# Fitting an antibody to a Kitasatospora Immunity protein 35 domain

This site poses a mixed chemical problem: exposed leucine, isoleucine and phenylalanine side chains lie among acidic and basic ones. A binder must cover the greasy patches without stranding the neighboring charges. The target is an Immunity protein 35 domain-containing protein from Kitasatospora, and the binder is an antibody Fv, numbered sequentially along each chain.

Target: MLSRSEAHDRAKEFLDQHYVNDPMTIVLQPELTAEHDWAWAVRFDSQEHLDTGDIFKAPFNRLLIVPKDGSPVHLAPTGFTMDQTAHYLGTGEHPGQQTEG

Starting design: VH: EVQLQQSGAELVRPGALVKLSCKASGFTITKYSLHWVKQRPEQGLELIGWISTDKGKTIYDPKFQDKASITADTSSNTAYLQLSSLTSEDTAVYYCARNINPTSFYWGQGTTLTVSS VL: DIKMTQSPSSMSASLGESVTITCKASRDIFWDLSWYQQKPWKSPKTLIYYGKKLADGVPSRFSGSGSGQDYSLTISSLESDDTATYYCLQTSNIIYTFGSGTKLELK

Modelled complex:
Amino acid sequence: MLSRSEAHDRAKEFLDQHYVNDPMTIVLQPELTAEHDWAWAVRFDSQEHLDTGDIFKAPFNRLLIVPKDGSPVHLAPTGFTMDQTAHYLGTGEHPGQQTEG
Amino acid sequence: EVQLQQSGAELVRPGALVKLSCKASGFTITKYSLHWVKQRPEQGLELIGWISTDKGKTIYDPKFQDKASITADTSSNTAYLQLSSLTSEDTAVYYCARNINPTSFYWGQGTTLTVSS
Amino acid sequence: DIKMTQSPSSMSASLGESVTITCKASRDIFWDLSWYQQKPWKSPKTLIYYGKKLADGVPSRFSGSGSGQDYSLTISSLESDDTATYYCLQTSNIIYTFGSGTKLELK
Repeated sequence: MLSRSEAHDRAKEFLDQHYVNDPMTIVLQPELTAEHDWAWAVRFDSQEHLDTGDIFKAPFNRLLIVPKDGSPVHLAPTGFTMDQTAHYLGTGEHPGQQTEG
Repeated sequence: EVQLQQSGAELVRPGALVKLSCKASGFTITKYSLHWVKQRPEQGLELIGWISTDKGKTIYDPKFQDKASITADTSSNTAYLQLSSLTSEDTAVYYCARNINPTSFYWGQGTTLTVSS
Repeated sequence: DIKMTQSPSSMSASLGESVTITCKASRDIFWDLSWYQQKPWKSPKTLIYYGKKLADGVPSRFSGSGSGQDYSLTISSLESDDTATYYCLQTSNIIYTFGSGTKLELK
């Protein structure tokens, strides 16, 4: 099972690749990492947003999910309700592809 | 070091237009977002909107989109809030603010606007 | 846009007690939340940023907690100087939203 430190390493590798063609300077915020039973929730941002507070300089998603079992790192799903997010973070079970018809 | 010096109190009549100013020192307004916040005692703090000059963006809370106009003059390092068609509901203290980081701000001292017939 | 529900709207407490103020966002804001103290005739003062980090010069008896949509400010060992109105603020999207405020009075 991945440790906090290993989760941050995996997160950095993912972000370096995911944003390779983006001019933003992506950085982790390791002090905001939260532990869940099956995954680490790792916060990241752009240095440009951190320096200025201007949300137009921030990445669209600022949360990574790093499964403890070594499954692929991925951006946190968007559009979840509070209950769906808590369920996903607690269990790893995705509530489905569309929550609105 | 970082300071936001706001213009003095205003007493105006209903239907008038007023332009409030916020002069920055210790930083260049082109590098940061400047925010305007309204405070009435009964209603707390409300974002009016903000300007990001390097992104060419001005954002308004929908409640203020037809009331407020936010501009900046980079040569004087000053941001402005213009309020139109003033009513008694516009009587408030108006603050300008600059981010320190995404979740905290430096605040100006506030400008009291009184709309009275 | 993100709505912030702050409670309670007012409270009274005795010196030395602890109080907790809560804010709930209409969606996850993932620590993009701050807490402010405002005294009469003064501009707001930052107490907590990123949901839990103490601003410079703020006593450790102030603390922030929470995650996702639910955040709390706890003030322990209350002093008379803590009489003020407290606000939360979310900055997760382009329209920032304040909580409605909590007026704290000490007896």

All structures and binding effects here are a model's presumably reasonable guesses, not measurements. Each variant is compared with the working design, the best one so far.

## Light-chain F30R+N93S

Problem: Say we engineer F30R+N93S into the binder. Gain, loss, or no real change in binding?

Solution: No real change is predicted. In CDR-L1, Arg30 keeps phenylalanine's contacts with target Arg43 and Leu63, adding hydrogen bonds to Asn61 and the Pro77 backbone. Position 93 still grazes target Ile55. Light-chain Tyr50 loses its bond to target Gln29, perhaps offsetting the additions. The starting design stays.

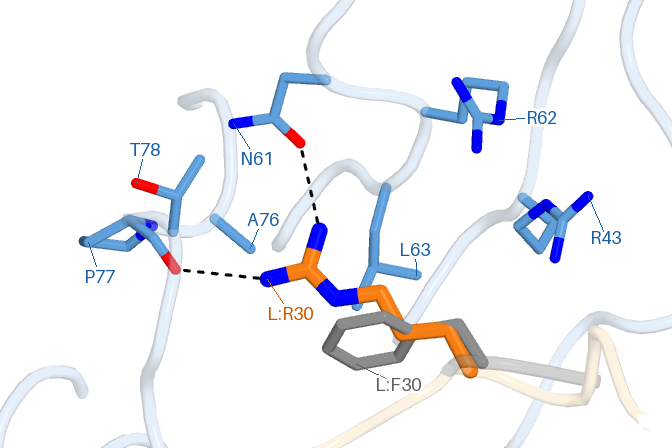
Light-chain F30R near target Arg43, Asn61, Leu63 and Pro77, with the old side chain gray, the new orange and the target blue. Only one of the repeated predictions is pictured each time, with dashes for its possible hydrogen bonds; only those that persist from model to model count as bonds in the text.

## Heavy-chain N99D + light-chain D28N

Problem: Is binding better after N99D+D28N, or not?

Solution: Not. It is predicted to be worse. Originally, CDR-H3 Asn99 rests against target Gly53, and light-chain Asp28 skims target Thr85. The variant cannot be placed reliably; burying a new carboxylate may be costly.

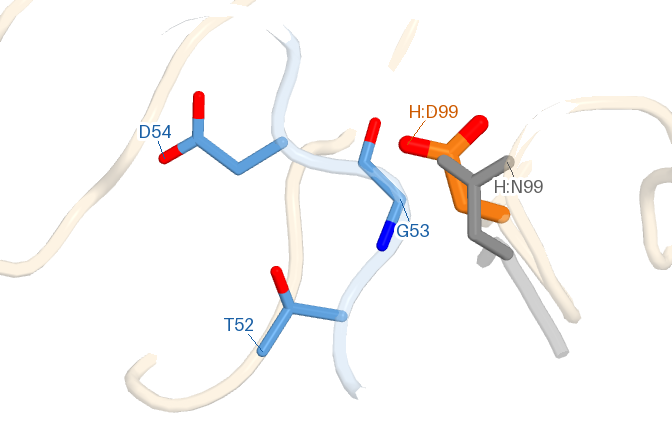
Heavy-chain N99D beside target Thr52, Gly53 and Asp54.

## Heavy-chain S33W + light-chain K52M

Problem: Give a verdict on S33W+K52M: tighter, looser, or the same binding?

Solution: Looser, the model predicts. Heavy-chain Ser33 brushes target Thr52 and Asp54, while light-chain Lys52 hydrogen-bonds to the target Glu31 backbone. Tryptophan may crowd the interface and methionine lacks a side-chain donor, but no dependable structure confirms either explanation.

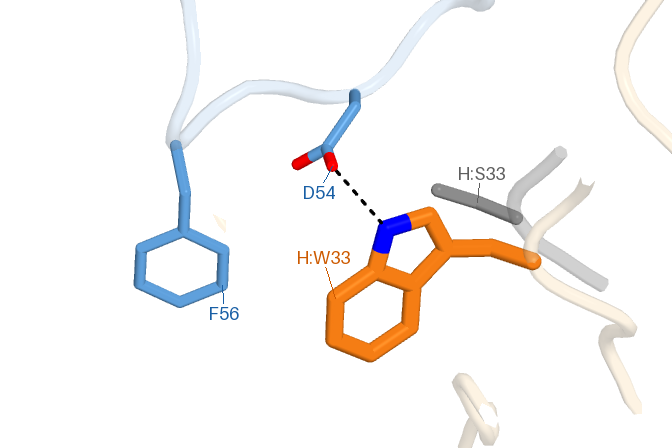
Heavy-chain S33W with target Asp54 and Phe56.

## Heavy-chain I100K + light-chain Y96F

Problem: Would I100K+Y96F count as affinity-maturing?

Solution: No, predicted affinity stays flat. Heavy-chain Ile100 only grazes target Leu50 and Asp51, and lysine still grazes Asp51. Light-chain Phe96 gives up tyrosine's faint touch on target Gly53. Both positions seem peripheral, and neither substitution is kept.

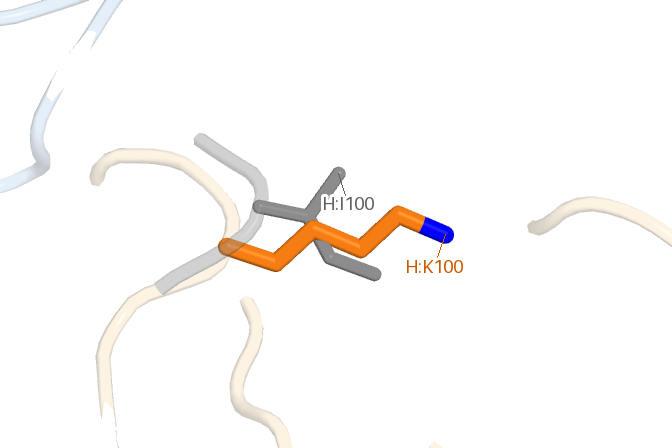
Heavy-chain I100K, with no target residue near enough to draw.

## Heavy-chain P102N + light-chain Y96K

Problem: Is it true that P102N+Y96K would leave binding unaffected?

Solution: No, binding is expected to drop. CDR-H3 Pro102 nestles against target His49 and Leu50, a fit that flexible, polar asparagine may lose. The new geometry is uncertain, and the charge on light-chain Lys96 could also contribute.

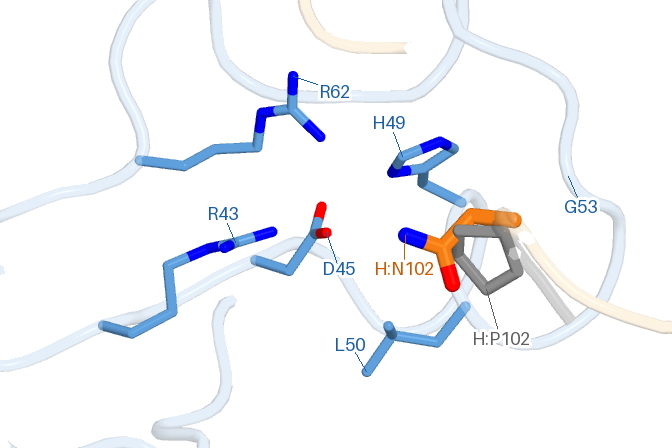
Heavy-chain P102N near target His49, Leu50 and Gly53.

## Heavy-chain N99D+P102L

Problem: Say we introduce N99D+P102L. Gain, loss, or no real change?

Solution: A large predicted loss. The pair replaces the CDR-H3 residues covering target His49, Leu50 and Gly53, and no trustworthy arrangement emerges. Each position has now figured in two losses, suggesting a close fit, though neither is changed alone.

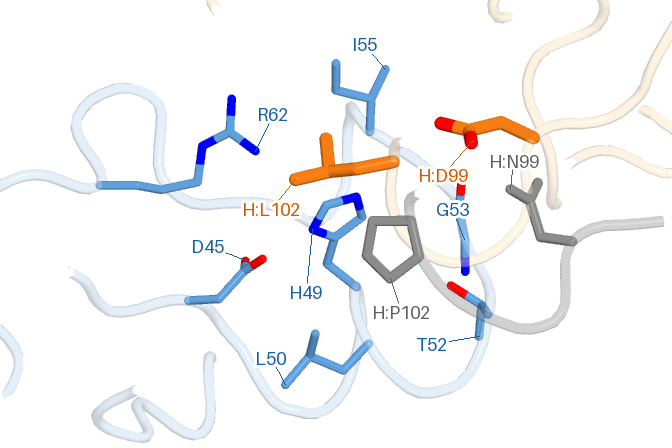
Heavy-chain N99D+P102L among target His49, Leu50, Thr52 and Gly53.

## Heavy-chain T53N + light-chain F30W

Problem: Is binding better after T53N+F30W, or not?

Solution: Better, yes, in the prediction. CDR-H2 Thr53 has no stable partner, whereas Asn53 lies against target Thr52, makes a backbone hydrogen bond with Asp54 and bonds to Lys57. Heavy-chain Ser33 gains a backbone-to-backbone bond with target Thr52, although heavy-chain Asp54 loses its salt bridge to target Lys57.

Light-chain Trp30 retains target Arg43 and Leu63, and its larger ring also reaches Leu89. Either substitution could drive the gain, and both enter the working design.

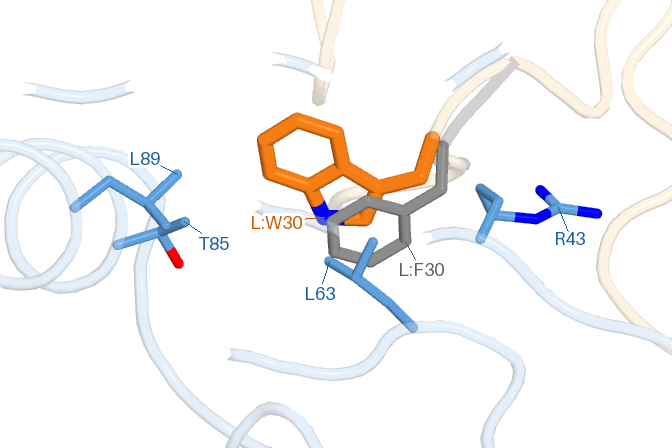
Light-chain F30W with target Arg43, Leu63, Thr85 and Leu89.

## Light-chain I29L+Y50H

Problem: Your verdict on I29L+Y50H: tighter, looser, or the same?

Solution: Much looser, as modelled. CDR-L2 Tyr50 hydrogen-bonds to target Gln29 and leans on Leu32; shorter histidine may not manage both. Light-chain Ile29 hardly meets target Arg43 but could support its own loop. The variant's contacts remain unresolved.

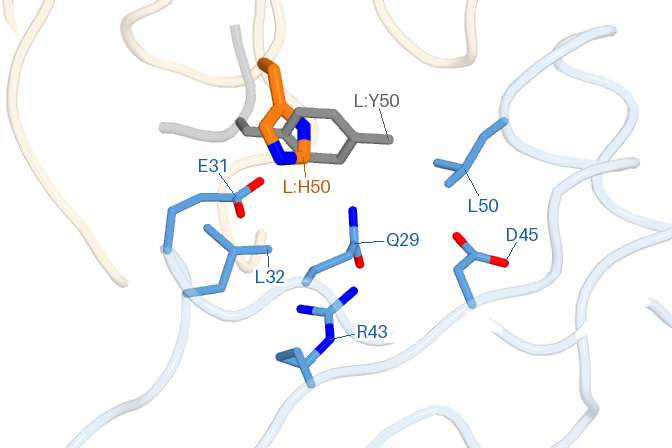
Light-chain Y50H near target Gln29, Glu31 and Leu32.

## Heavy-chain N53K+I100V

Problem: Would N53K+I100V be considered affinity-maturing?

Solution: No, it erodes predicted affinity. Lys53 drops asparagine's contacts with target Thr52, Asp54 and Lys57, and heavy-chain Ser33 loses its backbone bond. Val100 merely brushes target Leu50 and Asp51. Heavy-chain Asp54 regains its salt bridge and Lys55 its contact with target Phe56, apparently too little compensation.

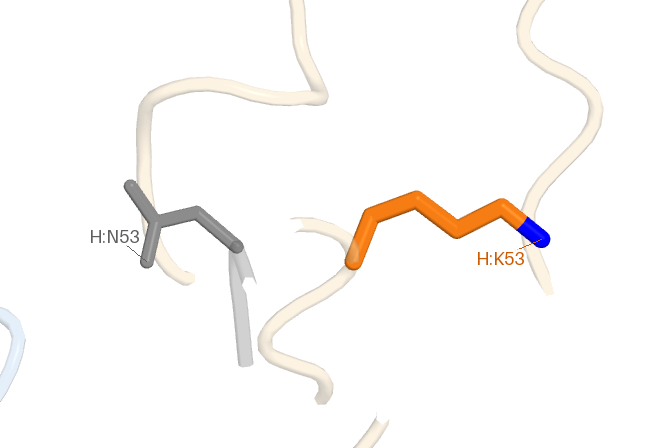
Heavy-chain N53K, with the old binder laid onto the new pose and no target residue close enough to draw.

## Heavy-chain S52N+K57L

Problem: Is it true that S52N+K57L leaves binding unaffected?

Solution: No, computed binding drops sharply. Position 52 still bonds to target Asp54, and position 57 still meets target Phe56. The trouble may be indirect: heavy-chain Asp54 recovers its salt bridge but approaches the target's like-charged Asp54, while heavy-chain Ser33 and Asn53 lose their holds on target Thr52.

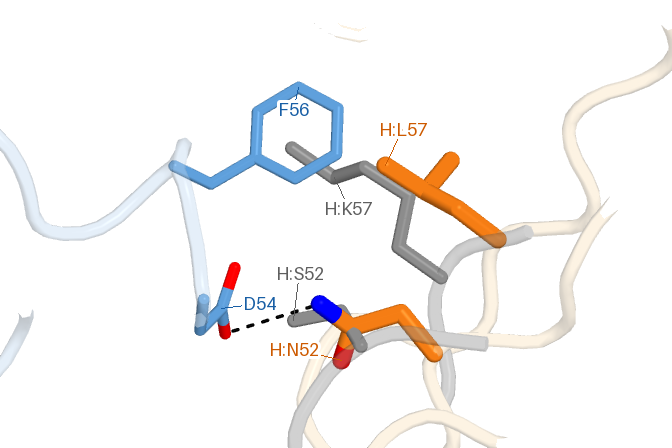
Heavy-chain S52N+K57L beside target Asp54 and Phe56.

## Heavy-chain D54R + light-chain T91I

Problem: Say we build in D54R+T91I. Gain, loss, or no real change?

Solution: A large loss is predicted. Heavy-chain Arg54 turns faint contacts into a backbone hydrogen bond with target Asp54 and packing against Lys57. Light-chain position 91 still skims target Ile55. Heavy-chain Asn53 slips off target Thr52, but the contacts do not clearly explain so large a drop.

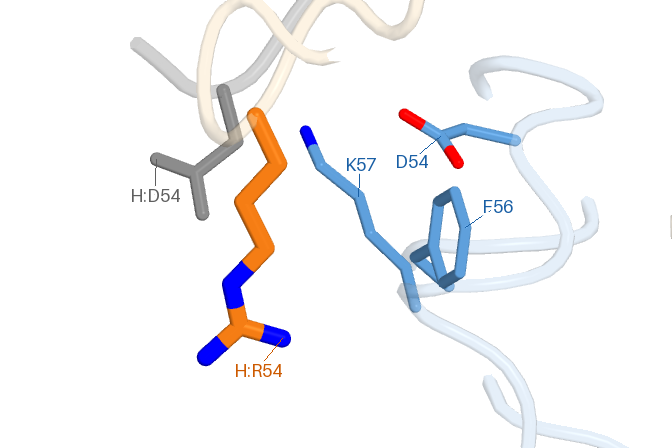
Heavy-chain D54R with target Asp54, Phe56 and Lys57.

## Light-chain D28S+Y96W

Problem: Is binding better after D28S+Y96W, or not?

Solution: Not better; about unchanged in the model. Ser28 hydrogen-bonds to target Thr85 where aspartate simply touches it, and Trp96 loses marginal contacts with target Gly53 and Ile55. Heavy-chain Ser33 adds a bond to the target Thr52 backbone. These trades seem minor, and the working design stands.

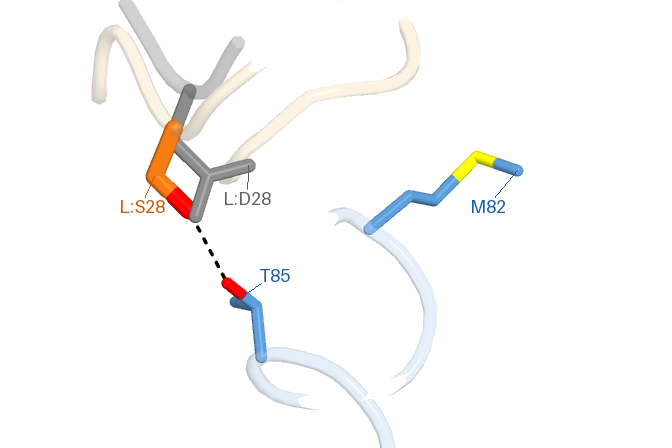
Light-chain D28S near target Met82 and Thr85.

## Heavy-chain S33E+I59T

Problem: Give a verdict on S33E+I59T: tighter, looser, or the same?

Solution: Far looser, by prediction. Ser33 bonds to target Thr52 and sits against Asp54, which could repel glutamate. Threonine would offer target Phe56 less hydrophobic surface than Ile59 does. Without a credible placement, both explanations are tentative.

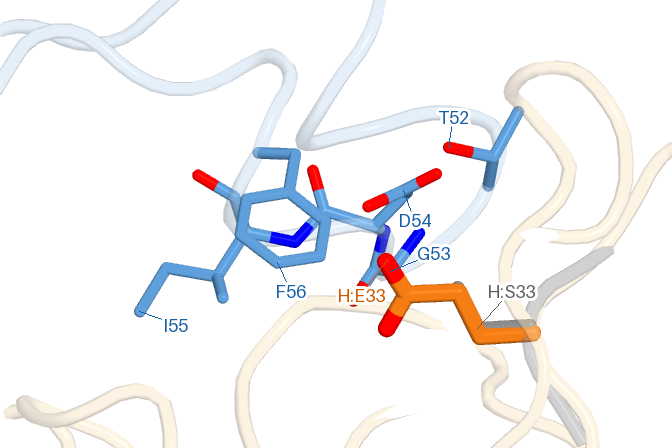
Heavy-chain S33E laid onto the earlier design's pose, near target Thr52, Asp54 and Phe56.

## Heavy-chain I59Q + light-chain Y50H

Problem: Would I59Q+Y50H mature affinity?

Solution: No, it greatly erodes expected affinity. Heavy-chain Ile59 covers target Phe56, and light-chain Tyr50 engages target Gln29 and Leu32. Where their replacements settle is unclear, but a second large loss involving each position suggests these patches prefer more hydrophobic partners.

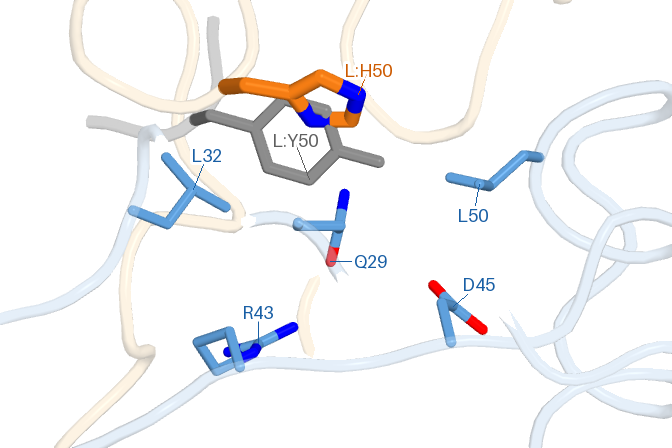
Light-chain Y50H with target Gln29, Leu32 and Arg43.

## Heavy-chain F105L + light-chain W31L

Problem: Is it true that F105L+W31L would leave binding unaffected?

Solution: No, predicted binding rises. CDR-L1 Trp31 lies against target Ala34 and Arg43, whereas Leu31 meets target Leu32, perhaps a neater aliphatic fit. Heavy-chain position 105 has no lasting target contact either way, though it could influence loop shape. Both substitutions are kept, with the credit undivided.

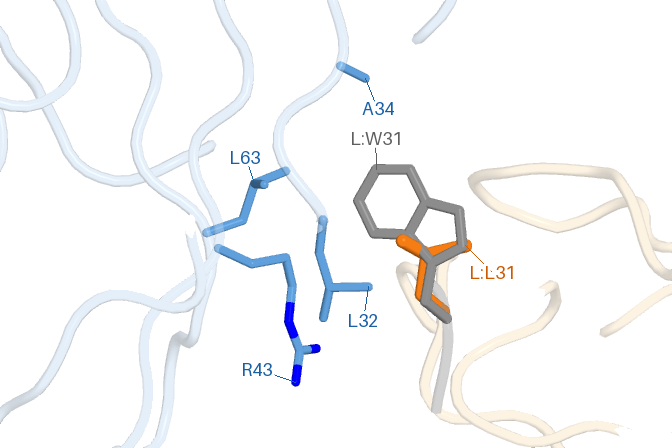
Light-chain W31L among target Leu32, Ala34, Arg43 and Leu63.

## What this target wants

The best design combines heavy-chain T53N+F105L with light-chain F30W+W31L. It is predicted to bind far better than the start, with moderate confidence in its interface.

Final design: VH: EVQLQQSGAELVRPGALVKLSCKASGFTITKYSLHWVKQRPEQGLELIGWISNDKGKTIYDPKFQDKASITADTSSNTAYLQLSSLTSEDTAVYYCARNINPTSLYWGQGTTLTVSS VL: DIKMTQSPSSMSASLGESVTITCKASRDIWLDLSWYQQKPWKSPKTLIYYGKKLADGVPSRFSGSGSGQDYSLTISSLESDDTATYYCLQTSNIIYTFGSGTKLELK

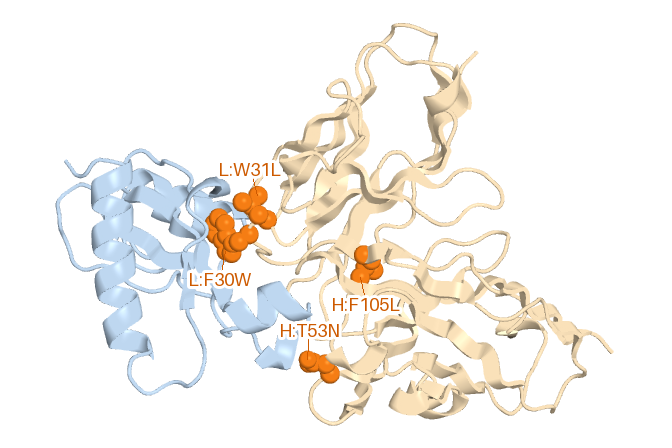
The final complex, with the target pale blue, the binder pale orange and side chains differing from the start as orange spheres.

Along the target stretch from His49 to Asp54, the predictions favor compact, neutral heavy-chain residues: Ser33, Ser52 and Asn53 for hydrogen bonds, and Asn99 and Pro102 for close packing. Target Ile55 and Phe56 take hydrophobic cover from heavy-chain Trp50 and Ile59 and light-chain Ile94.

On the light chain, they favor a broad aromatic at position 30 over target Leu63 and Leu89, with Leu31 and Tyr50 against target Leu32. Light-chain Asp32 pairs with target Arg43 and Arg62, and light-chain Lys53 with target Glu31, although no variant tests these salt bridges.

With the caveat that every substitution comes paired, the predictions disfavor bulk or charge at heavy-chain 33, charge at heavy-chain 53 and 99, polar residues at heavy-chain 59, and histidine at light-chain 50. They also discourage replacing heavy-chain Pro102 or disturbing the loop around heavy-chain Asn53.